The target was imidazoleglycerol-phosphate dehydratase from Candidatus Vidania fulgoroideae: MKKDFYLERKTLESNIKIRINTSHHTHFIKINSGIKAFDHMLYQTAYHGNISIKVNCIGDLMVDTHHTIEDTGIVIGKLLKKIFHYKKTRFTSAYVAMDEALTRIVVDISGRSFFNYNLKDSNSDINGISINKTIEFLKALVRQAQITLHLSNYGSNNHHIIESIFKCLGIIIKKSLKLKRKFNYSTKYD

The starting binder was a 125-residue nanobody: QVQLQESGGGLVQAGGSLRLSCAASGRTFSLELMGWFRKAPGKEREFVAAILLSDGTTYYADSVKGRFAFSRDNAKNTVYLQMNSLKPEDTAVYYCVAFRLPSPGDSPSSPLDYWGQGTQVTVSS

Computed backbone of the complex, before any changes:
């Protein structure tokens, strides 16, 4: 089973390099998109997904954060299409509650791109990420991964909404591939 | 294709208790999670509590942890929310929700969530 996946995407506006490793024995999360809030959100996906990831994004100075986030979604989506070739289950769901917010993501690894969501539009920016930028990221990811994705969120705090979405994405990856918790050095009795 | 019947709302004094119930009927075999949301006047609808039907995992909003508890009757697709130590801030319309998995006959736009009509809970001080 292939466990290491790499893609570089260079356009006139950006250069994005992403490596994803699904091995139980590999432990790295290094994310440098140039957008701190987006790095935090991708960290949630990797951590809860039990995957290792390296992300390096270099954008044209004339490109705003929208292009960086969308293009990252394209690259991750292309990598997920390759990764989901090794899926252990076709249908997967994840739920995350964060205070007043409940988020649900349901994925069918269907070979057909479809994205259904109930998020209300918001341009309110949290250090470079917003509801609308998150929607664009998911649209790009779903299109490239060729999956059917349903997103239901019921919350009012945009940070809770966005973070719970990225946590759900992680859980979906973990469950679809049945990835074991990465064994960190622990304080167990042995 | 799923109908939700709520009951158990009413008027109660602060510190009192109520038990809400929600029974699901119809095509219930694909239900994955049942839960409760509430809406107070002038506020956005907010999550209260939910239970994952496959293994009984529960989720609670911070504002109700330790005061509200889930239980269920698997044979009847019914969930119960025991609400103890009620506060005036708990006053709201409580909506039951059920989430289902997609099935082969669904269109891409088919809804995966079902909502009850709501039951009023009023906590007087």
């Amino acid at each position: 089973m292939k466990k290491d996946f790499y893609l570089e995407r260079k356009t006139l506006e950006s250069n994005i390099k992403i490596r994803i490793n699904t091995s139980h024995h590999t432990h790295f999360i290094k994310i440098n998109s140039g957008i701190k809030a987006f790095d935090h959100m991708l960290y949630q996906t990797a951590y809860h997904g039990n995957i290792s990831i390296k992300v390096n994004c270099i954008g044209d100075l004339m490109v705003d954060t929208h292009h960086t986030i969308e293009d990252t979604g394209i690259v991750i989506g292309k990598l997920l299409k390759k990764i989901f070739h090794y899926k252990k289950t076709r249908f997967t769901s994840a739920y995350v509650a964060m205070d007043e917010a409940l988020t649900r993501i349901v994925v069918d690894i269907s070979g057909r791109s479809f994205f259904n969501y109930n998020l209300k539009d918001s341009n309110s920016d949290i250090n470079g990420i917003s509801i609308n930028k998150t929607i664009e990221f998911l649209k790009a990811l779903v299109r490239q991964a060729q999956i059917t994705l349903h997103l239901s969120n019921y919350g009012s705090n945009n940070h809770h909404i966005i973070e719970s979405i990225f946590k759900c994405l992680g859980i979906i990856i973990k469950k679809s591939l049945k990835l074991k918790r990465k064994f960190n050095y622990s304080t167990k009795y042995d | 294709q799923v109908q939700l019947q709520e009951s158990g709302g009413g008027l109660v004094q602060a510190g009192g208790s109520l038990r809400l119930s929600c029974a699901a009927s119809g095509r219930t075999f694909s239900l994955e999670l049942m839960g409760w949301f509430r809406k107070a006047p002038g506020k956005e609808r907010e999550f209260v509590a939910a239970i994952l039907l496959s293994d009984g995992t529960t989720y609670y909003a911070d504002s109700v942890k330790g005061r509200f508890a889930f239980s269920r009757d698997n044979a009847k697709n019914t969930v119960y929310l025991q609400m103890n130590s009620l506060k005036p801030e708990d006053t709201a319309v409580y909506y039951c929700v059920a989430f289902r998995l997609p099935s082969p006959g669904d269109s891409p736009s088919s809804p995966l969530d079902y909502w009850g009509q709501g039951t009023q809970v009023t906590v007087s001080s």

The site lay across a set of target strands and their adjoining loops. Binder Leu33, Leu52 and Phe99 gathered around target Tyr95, while binder Glu32 formed a salt bridge with target Arg104. The nanobody's long third binding loop, CDR3, reached target Val106, Phe114, His150 and Tyr154, and its framework covered target Ala97 and Leu102.

Numbering is sequential along each chain rather than by an antibody scheme, and residues belong to the binder unless marked as the target's. Every structure and binding outcome here was computed, not measured.

## Mutant 1: Leu33Ile

Leu33Ile pushed predicted binding sharply downward. Leu33, in CDR1, had rested against target Tyr95, and with isoleucine the nanobody could not be placed reliably on the target. The two side chains are equal in size, but isoleucine branches closer to the backbone, so this position was probably sensitive to shape. The starting design remained the running best.

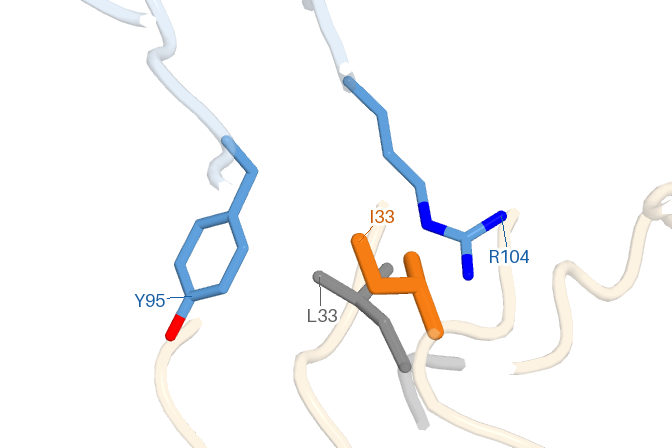
Leu33Ile beside target Tyr95 and Arg104, with the old side chain gray, the new one orange and target residues blue. Throughout, dashed lines are the polar contacts of just the one model drawn; only those that persist from model to model count as bonds in the text.

## Mutant 2: Leu101Val, Ser110Asp, Asp113Ser

With Leu101Val, Ser110Asp and Asp113Ser in CDR3, modelled binding appeared diminished. Serine gave up the hydrogen bond from Asp113 to target Tyr154, and valine lost Leu101's faint contact with target Ser93 and Arg104. Position 110 had no lasting contact either way. Leu112 gained a backbone hydrogen bond to target Arg104, which evidently did not compensate. The lost tyrosine bond was a plausible cause, though it was not tested alone.

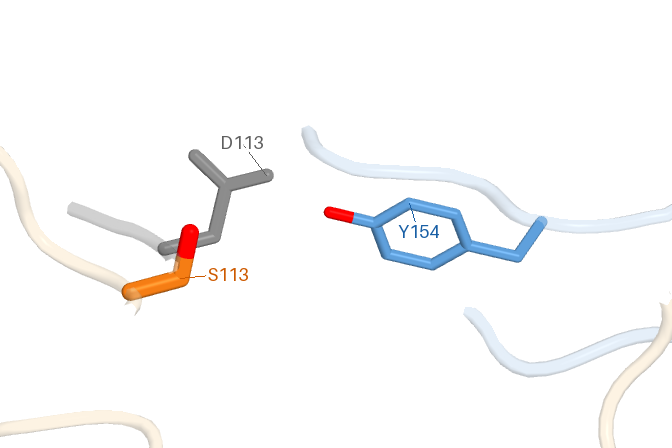
Asp113Ser beside target Tyr154.

## Mutant 3: Phe99Ser, Arg100Asp, Ser109Asp

For Phe99Ser, Arg100Asp and Ser109Asp, the computed verdict was a severely impaired binder. Phe99 had lain against target Tyr95, Arg104 and Tyr154, and Arg100 had made a backbone hydrogen bond to target Arg104, while Ser109 had no regular partner. No dependable complex emerged. Serine could hardly fill the space of an aromatic ring, but the two new negative charges may also have mattered.

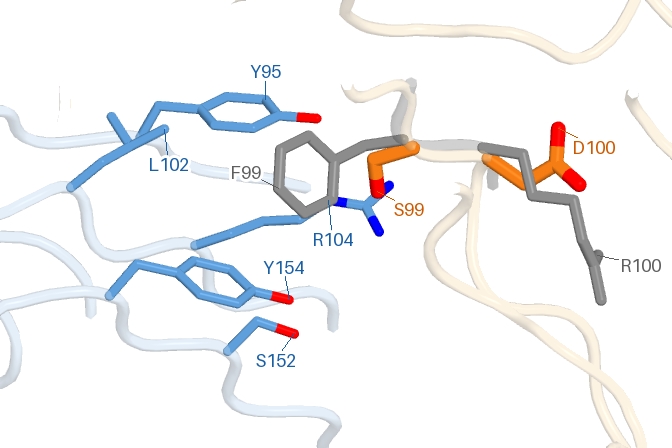
Phe99Ser and Arg100Asp, overlaid on the earlier pose, near target Tyr95, Arg104 and Tyr154.

## Mutant 4: Leu33Tyr

Leu33Tyr drove predicted binding far down. Leucine's contact with target Tyr95 gave way to an uncertain binding arrangement. Since both an isomer and a larger aromatic residue had now fared badly, the position seemed to need leucine's particular fit more than hydrophobic bulk.

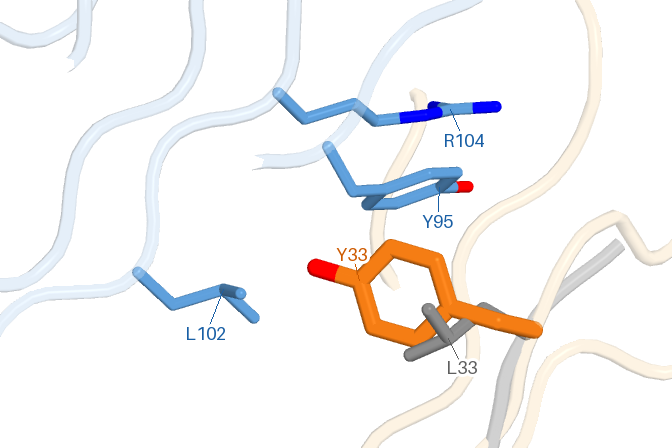
Leu33Tyr, overlaid on the earlier pose, near target Tyr95, Leu102 and Arg104.

## Mutant 5: Tyr59Val, Phe99Met, Asp113Trp

In the presence of Tyr59Val, Phe99Met and Asp113Trp, modelled binding appeared greatly diminished. The edits replaced a CDR2 ring lying on target Ala97, the CDR3 ring among target Tyr95, Arg104 and Tyr154, and a hydrogen-bond partner of target Tyr154. With three contacts disturbed and no trustworthy pose to inspect, the loss could not be assigned to one edit.

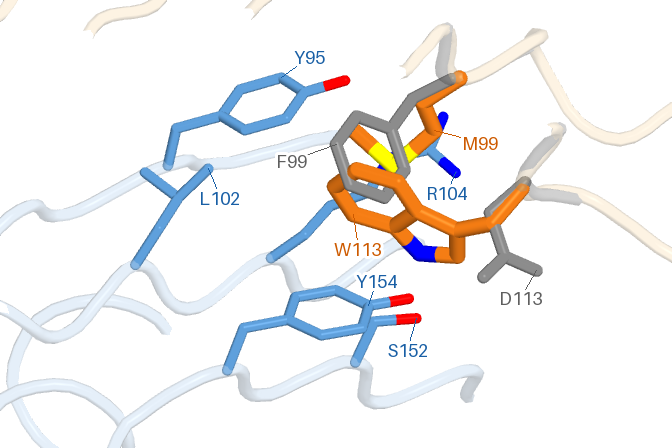
Phe99Met and Asp113Trp, overlaid on the earlier pose, near target Tyr95, Arg104 and Tyr154.

## Mutant 6: Leu52Gly, Tyr59Thr, Pro104Gln

The mutant carrying Leu52Gly, Tyr59Thr and Pro104Gln was predicted to be an improved binder. In CDR2, Leu52 and Tyr59 had pressed on target Tyr95 and Ala97, which their smaller replacements only grazed. Glu32 and Phe99 also lost their contacts with target Tyr95. Position 104 held no steady contact before or after, but elsewhere in CDR3, Pro108 gained a backbone hydrogen bond to target His150 and Leu112 reached target Val106.

Trimming CDR2 or removing the proline may have let CDR3 settle more closely. All three edits were carried forward in the new running best.

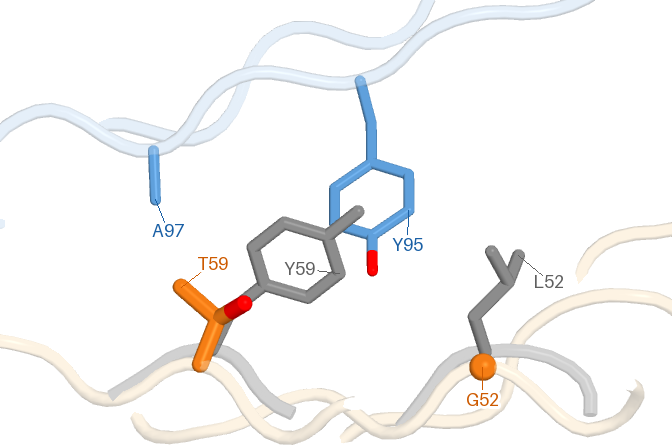
Tyr59Thr and Leu52Gly beside target Tyr95 and Ala97.

## Mutant 7: Pro102Asp, Pro108Asp, Leu112Asp

Together, Pro102Asp, Pro108Asp and Leu112Asp sent predicted binding steeply downward. Pro102 had sat against target Phe91 and Val106, Pro108 against target Phe114, and Leu112 against target Val106 and His150. The mutant had no convincing placement. Burying carboxylates on a largely nonpolar surface strips away their water at a cost, which probably hurt at one or more of these positions.

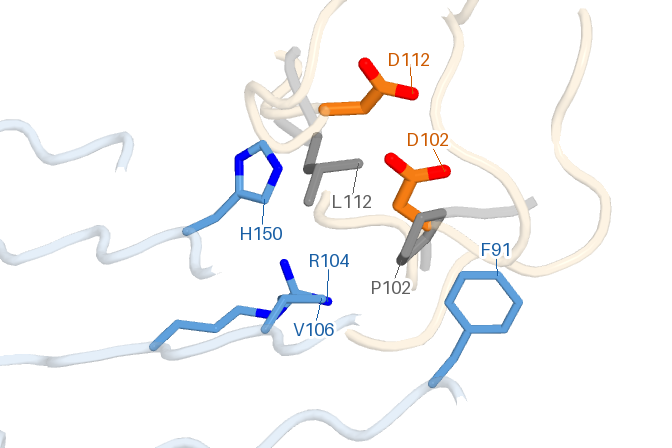
Leu112Asp and Pro102Asp, overlaid on the earlier pose, near target Phe91, Val106 and His150.

## Mutant 8: Arg100Gly, Pro108Phe, Ser109Thr

With Arg100Gly, Pro108Phe and Ser109Thr, computed binding appeared weaker. Gly100 kept the backbone hydrogen bond to target Arg104, which needed no side chain. Phe108 leaned on target Thr148 and His150, but surrendered proline's contact with target Phe114 and its backbone bond to target His150. Thr109 lost serine's light touch on target Phe114, and Pro102 left target Phe91. New packing by Glu46 and Phe99 apparently did not offset these losses.

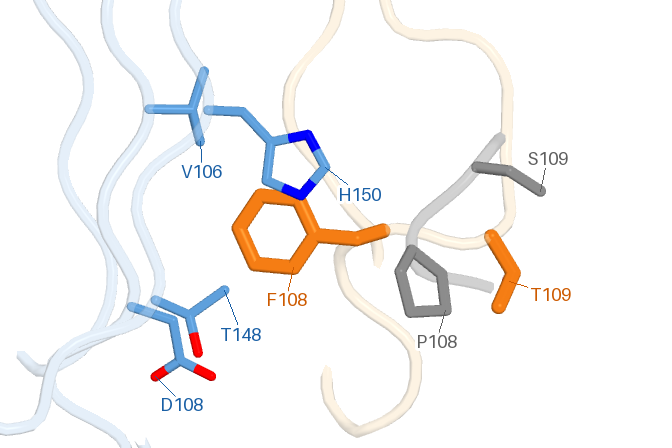
Pro108Phe and Ser109Thr, with the old binder overlaid on the new pose, near target Val106, Asp108, Thr148 and His150.

## Mutant 9: Ser109Phe

For Ser109Phe, the prediction was an impaired binder. Serine had only brushed target Phe114, whereas phenylalanine packed against it. Next door, however, Pro108 lost its backbone hydrogen bond to target His150. The ring may have shifted the loop, trading a well-placed bond for a less valuable contact.

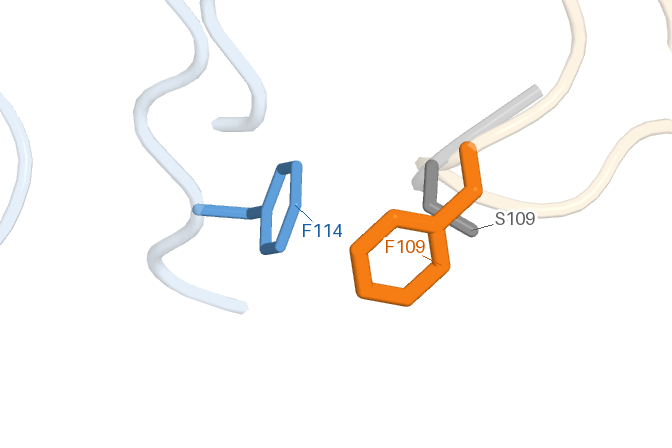
Ser109Phe beside target Phe114.

## Mutant 10: Leu112Trp

Leu112Trp pushed expected binding far downward. Leucine had fitted against target Val106 and His150, and tryptophan left the complex without a reliable arrangement. As the only edit, it showed that this position was sensitive, most likely because the broad indole ring exceeded the available room.

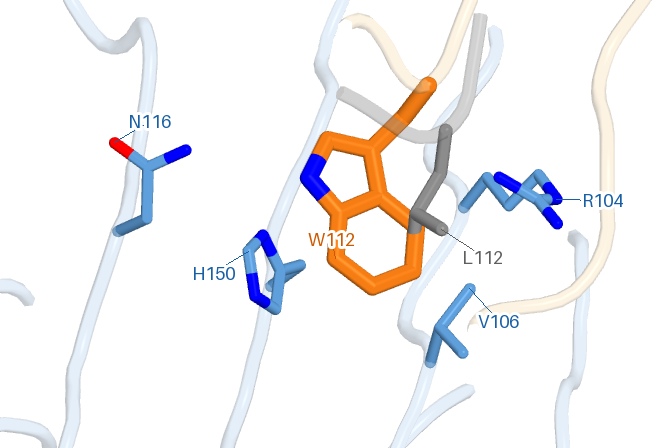
Leu112Trp among target Arg104, Val106, Asn116 and His150.

## Mutant 11: Phe99Trp, Leu101Met, Asp113Ser

In the presence of Phe99Trp, Leu101Met and Asp113Ser, modelled binding appeared much weaker. Phe99 had contacted target Arg104 and Tyr154, Leu101 had skimmed target Ser93 and Arg104, and Asp113 had hydrogen-bonded to target Tyr154. The new contacts were too uncertain to read. Crowding at 99 and loss of the carboxylate at 113 were both reasonable suspects.

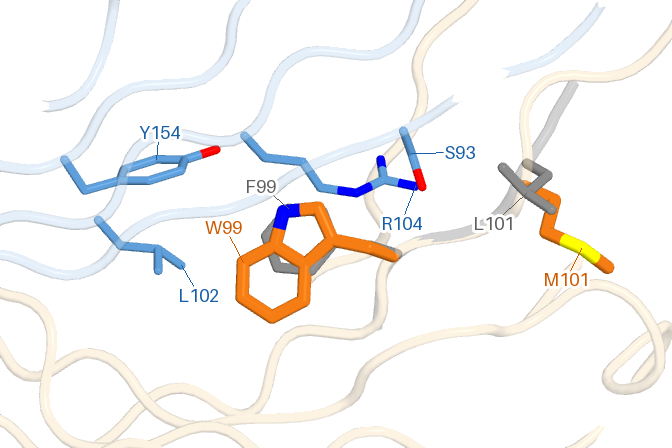
Phe99Trp and Leu101Met, overlaid on the earlier pose, near target Ser93, Arg104 and Tyr154.

## Mutant 12: Pro108Asp

For Pro108Asp alone, the computed verdict was an improved binder. Aspartate kept proline's packing on target Phe114 and the backbone bond to target His150. It added a salt bridge to target Arg112, plus packing and a hydrogen bond with target Thr148, while Leu101 settled onto target Ser93. These gains seemingly outweighed the like charge of the target's own Asp108 nearby.

This mutant became the running best. The same edit had been part of mutant 7, whose loss now pointed toward the aspartates at 102 and 112.

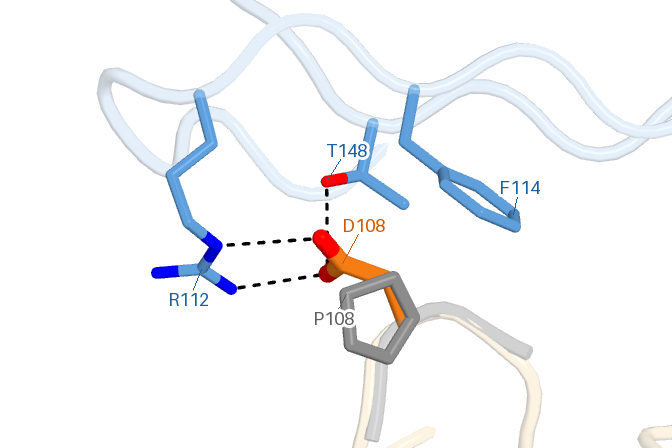
Pro108Asp beside target Arg112, Phe114 and Thr148.

## Mutant 13: Asp108Gly

Asp108Gly cut predicted binding drastically. The salt bridge to target Arg112 and the hydrogen bonds to target Thr148 and His150 disappeared, leaving only glancing contacts, and Leu101 no longer packed against target Ser93. Because even the backbone bond went, glycine's flexibility may have loosened a stretch that either proline or aspartate could hold in place.

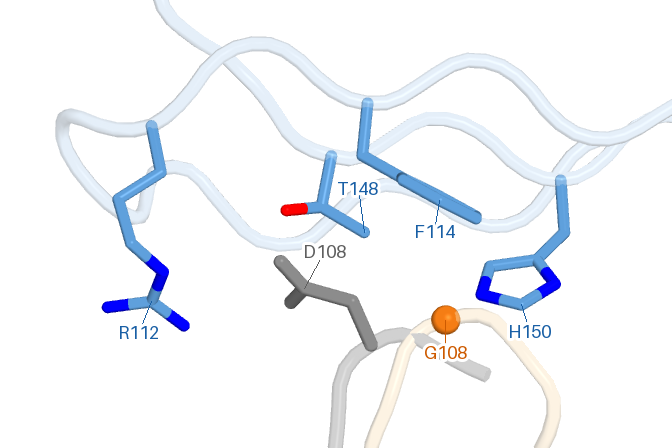
Asp108Gly beside target Arg112, Phe114, Thr148 and His150.

## Mutant 14: Leu33Glu, Gly52Ser, Leu112Phe

With Leu33Glu, Gly52Ser and Leu112Phe, computed binding appeared severely reduced. Leu33 had lain on target Tyr95, which Gly52 scarcely reached, and Leu112 on target Val106 and His150. No credible pose remained. Both leucines had already proved sensitive to single edits, so either charge at 33 or bulk at 112 could have been responsible, and the serine's effect stayed unknown.

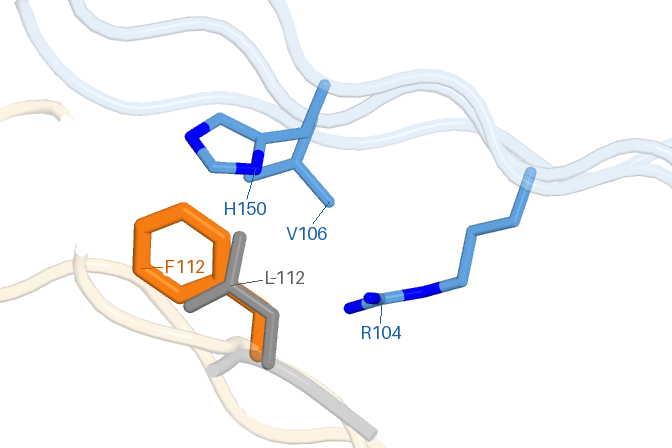
Leu112Phe near target Arg104, Val106 and His150.

## Mutant 15: Glu32His, Arg100Glu, Leu112Ala

The Glu32His, Arg100Glu and Leu112Ala mutant was predicted to be a badly impaired binder. His32 touched target Arg104 but lacked glutamate's salt bridge to it and hydrogen bond to target Ser93. Ala112 fell short of target Val106 and His150, while Glu100 retained the backbone bond to target Arg104. Packing shifted elsewhere, and framework Glu44 lost its salt bridge to target Lys120. Lost charge pairing and lost hydrophobic contact probably both contributed.

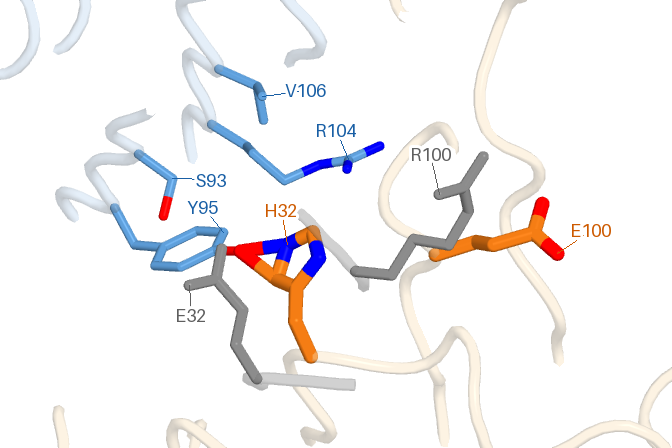
Glu32His and Arg100Glu near target Ser93, Tyr95, Arg104 and Val106.

## Mutant 16: Thr59Ser, Phe99Trp, Gln104Tyr

Thr59Ser, Phe99Trp and Gln104Tyr pushed modelled binding a long way down. Thr59 had been in marginal contact with target Tyr95 and Ala97, as had Gln104 with target Arg90 and Phe91, whereas Phe99 had packed against target Arg104. The mutant could not be positioned with confidence. Every replacement of Phe99 had accompanied a large loss, making tryptophan the likeliest cause, although that position was never changed alone.

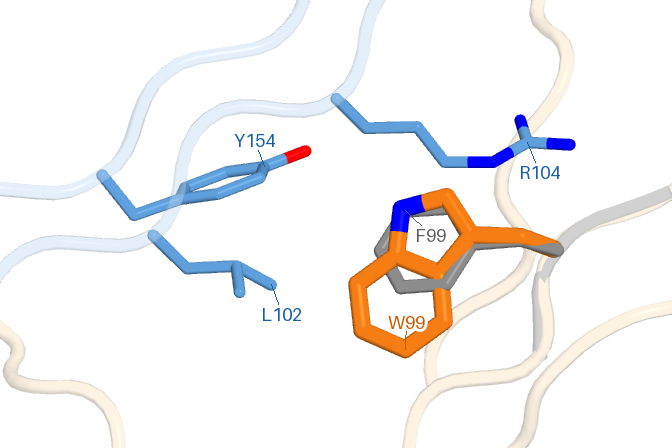
Phe99Trp, overlaid on the earlier pose, near target Leu102, Arg104 and Tyr154.

## The final design

The best design overall was mutant 12, which carried Leu52Gly, Tyr59Thr, Pro104Gln and Pro108Asp and was predicted to bind far better than the start, with a confidently modelled interface.

Its sequence was: QVQLQESGGGLVQAGGSLRLSCAASGRTFSLELMGWFRKAPGKEREFVAAIGLSDGTTTYADSVKGRFAFSRDNAKNTVYLQMNSLKPEDTAVYYCVAFRLPSQGDSDSSPLDYWGQGTQVTVSS

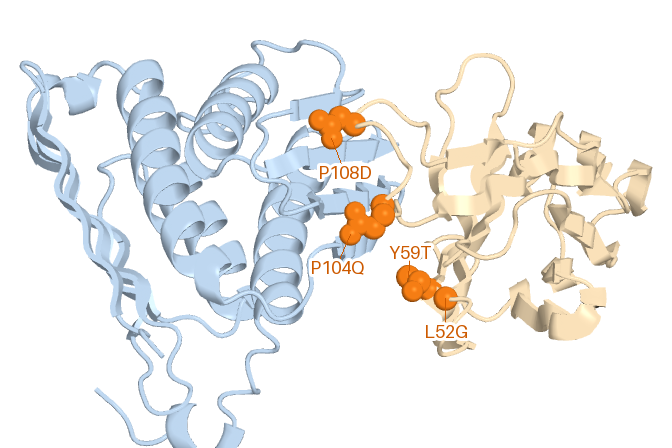
The whole final complex, with the target pale blue, the binder pale orange and the side chains that differ from the start as orange spheres.

The predictions favored a CDR3 fitted closely to the target's strands. Single edits gave the firmest guidance: aspartate at 108 for target Arg112 and Thr148, leucine at 112 for target Val106 and His150, and, in CDR1, leucine at 33 for target Tyr95.

Combined edits suggested, less certainly, keeping Glu32 and Phe99 at target Arg104, Pro102 at target Phe91 and Val106, and Asp113 at target Tyr154. Small residues at 52 and 59 with glutamine at 104 were favored as a set. Framework Phe37, Phe47 and Trp115 supplied aromatic packing and Glu44 a salt bridge, but none was varied.

The predictions argued against reshaping either key leucine, placing glycine at 108, or adding bulk at 108 or 109 at the expense of the backbone bond to target His150. They favored new negative charge where a positive partner and a hydrogen-bond donor were within reach, and appeared to disfavor it on the nonpolar patch around target Val106.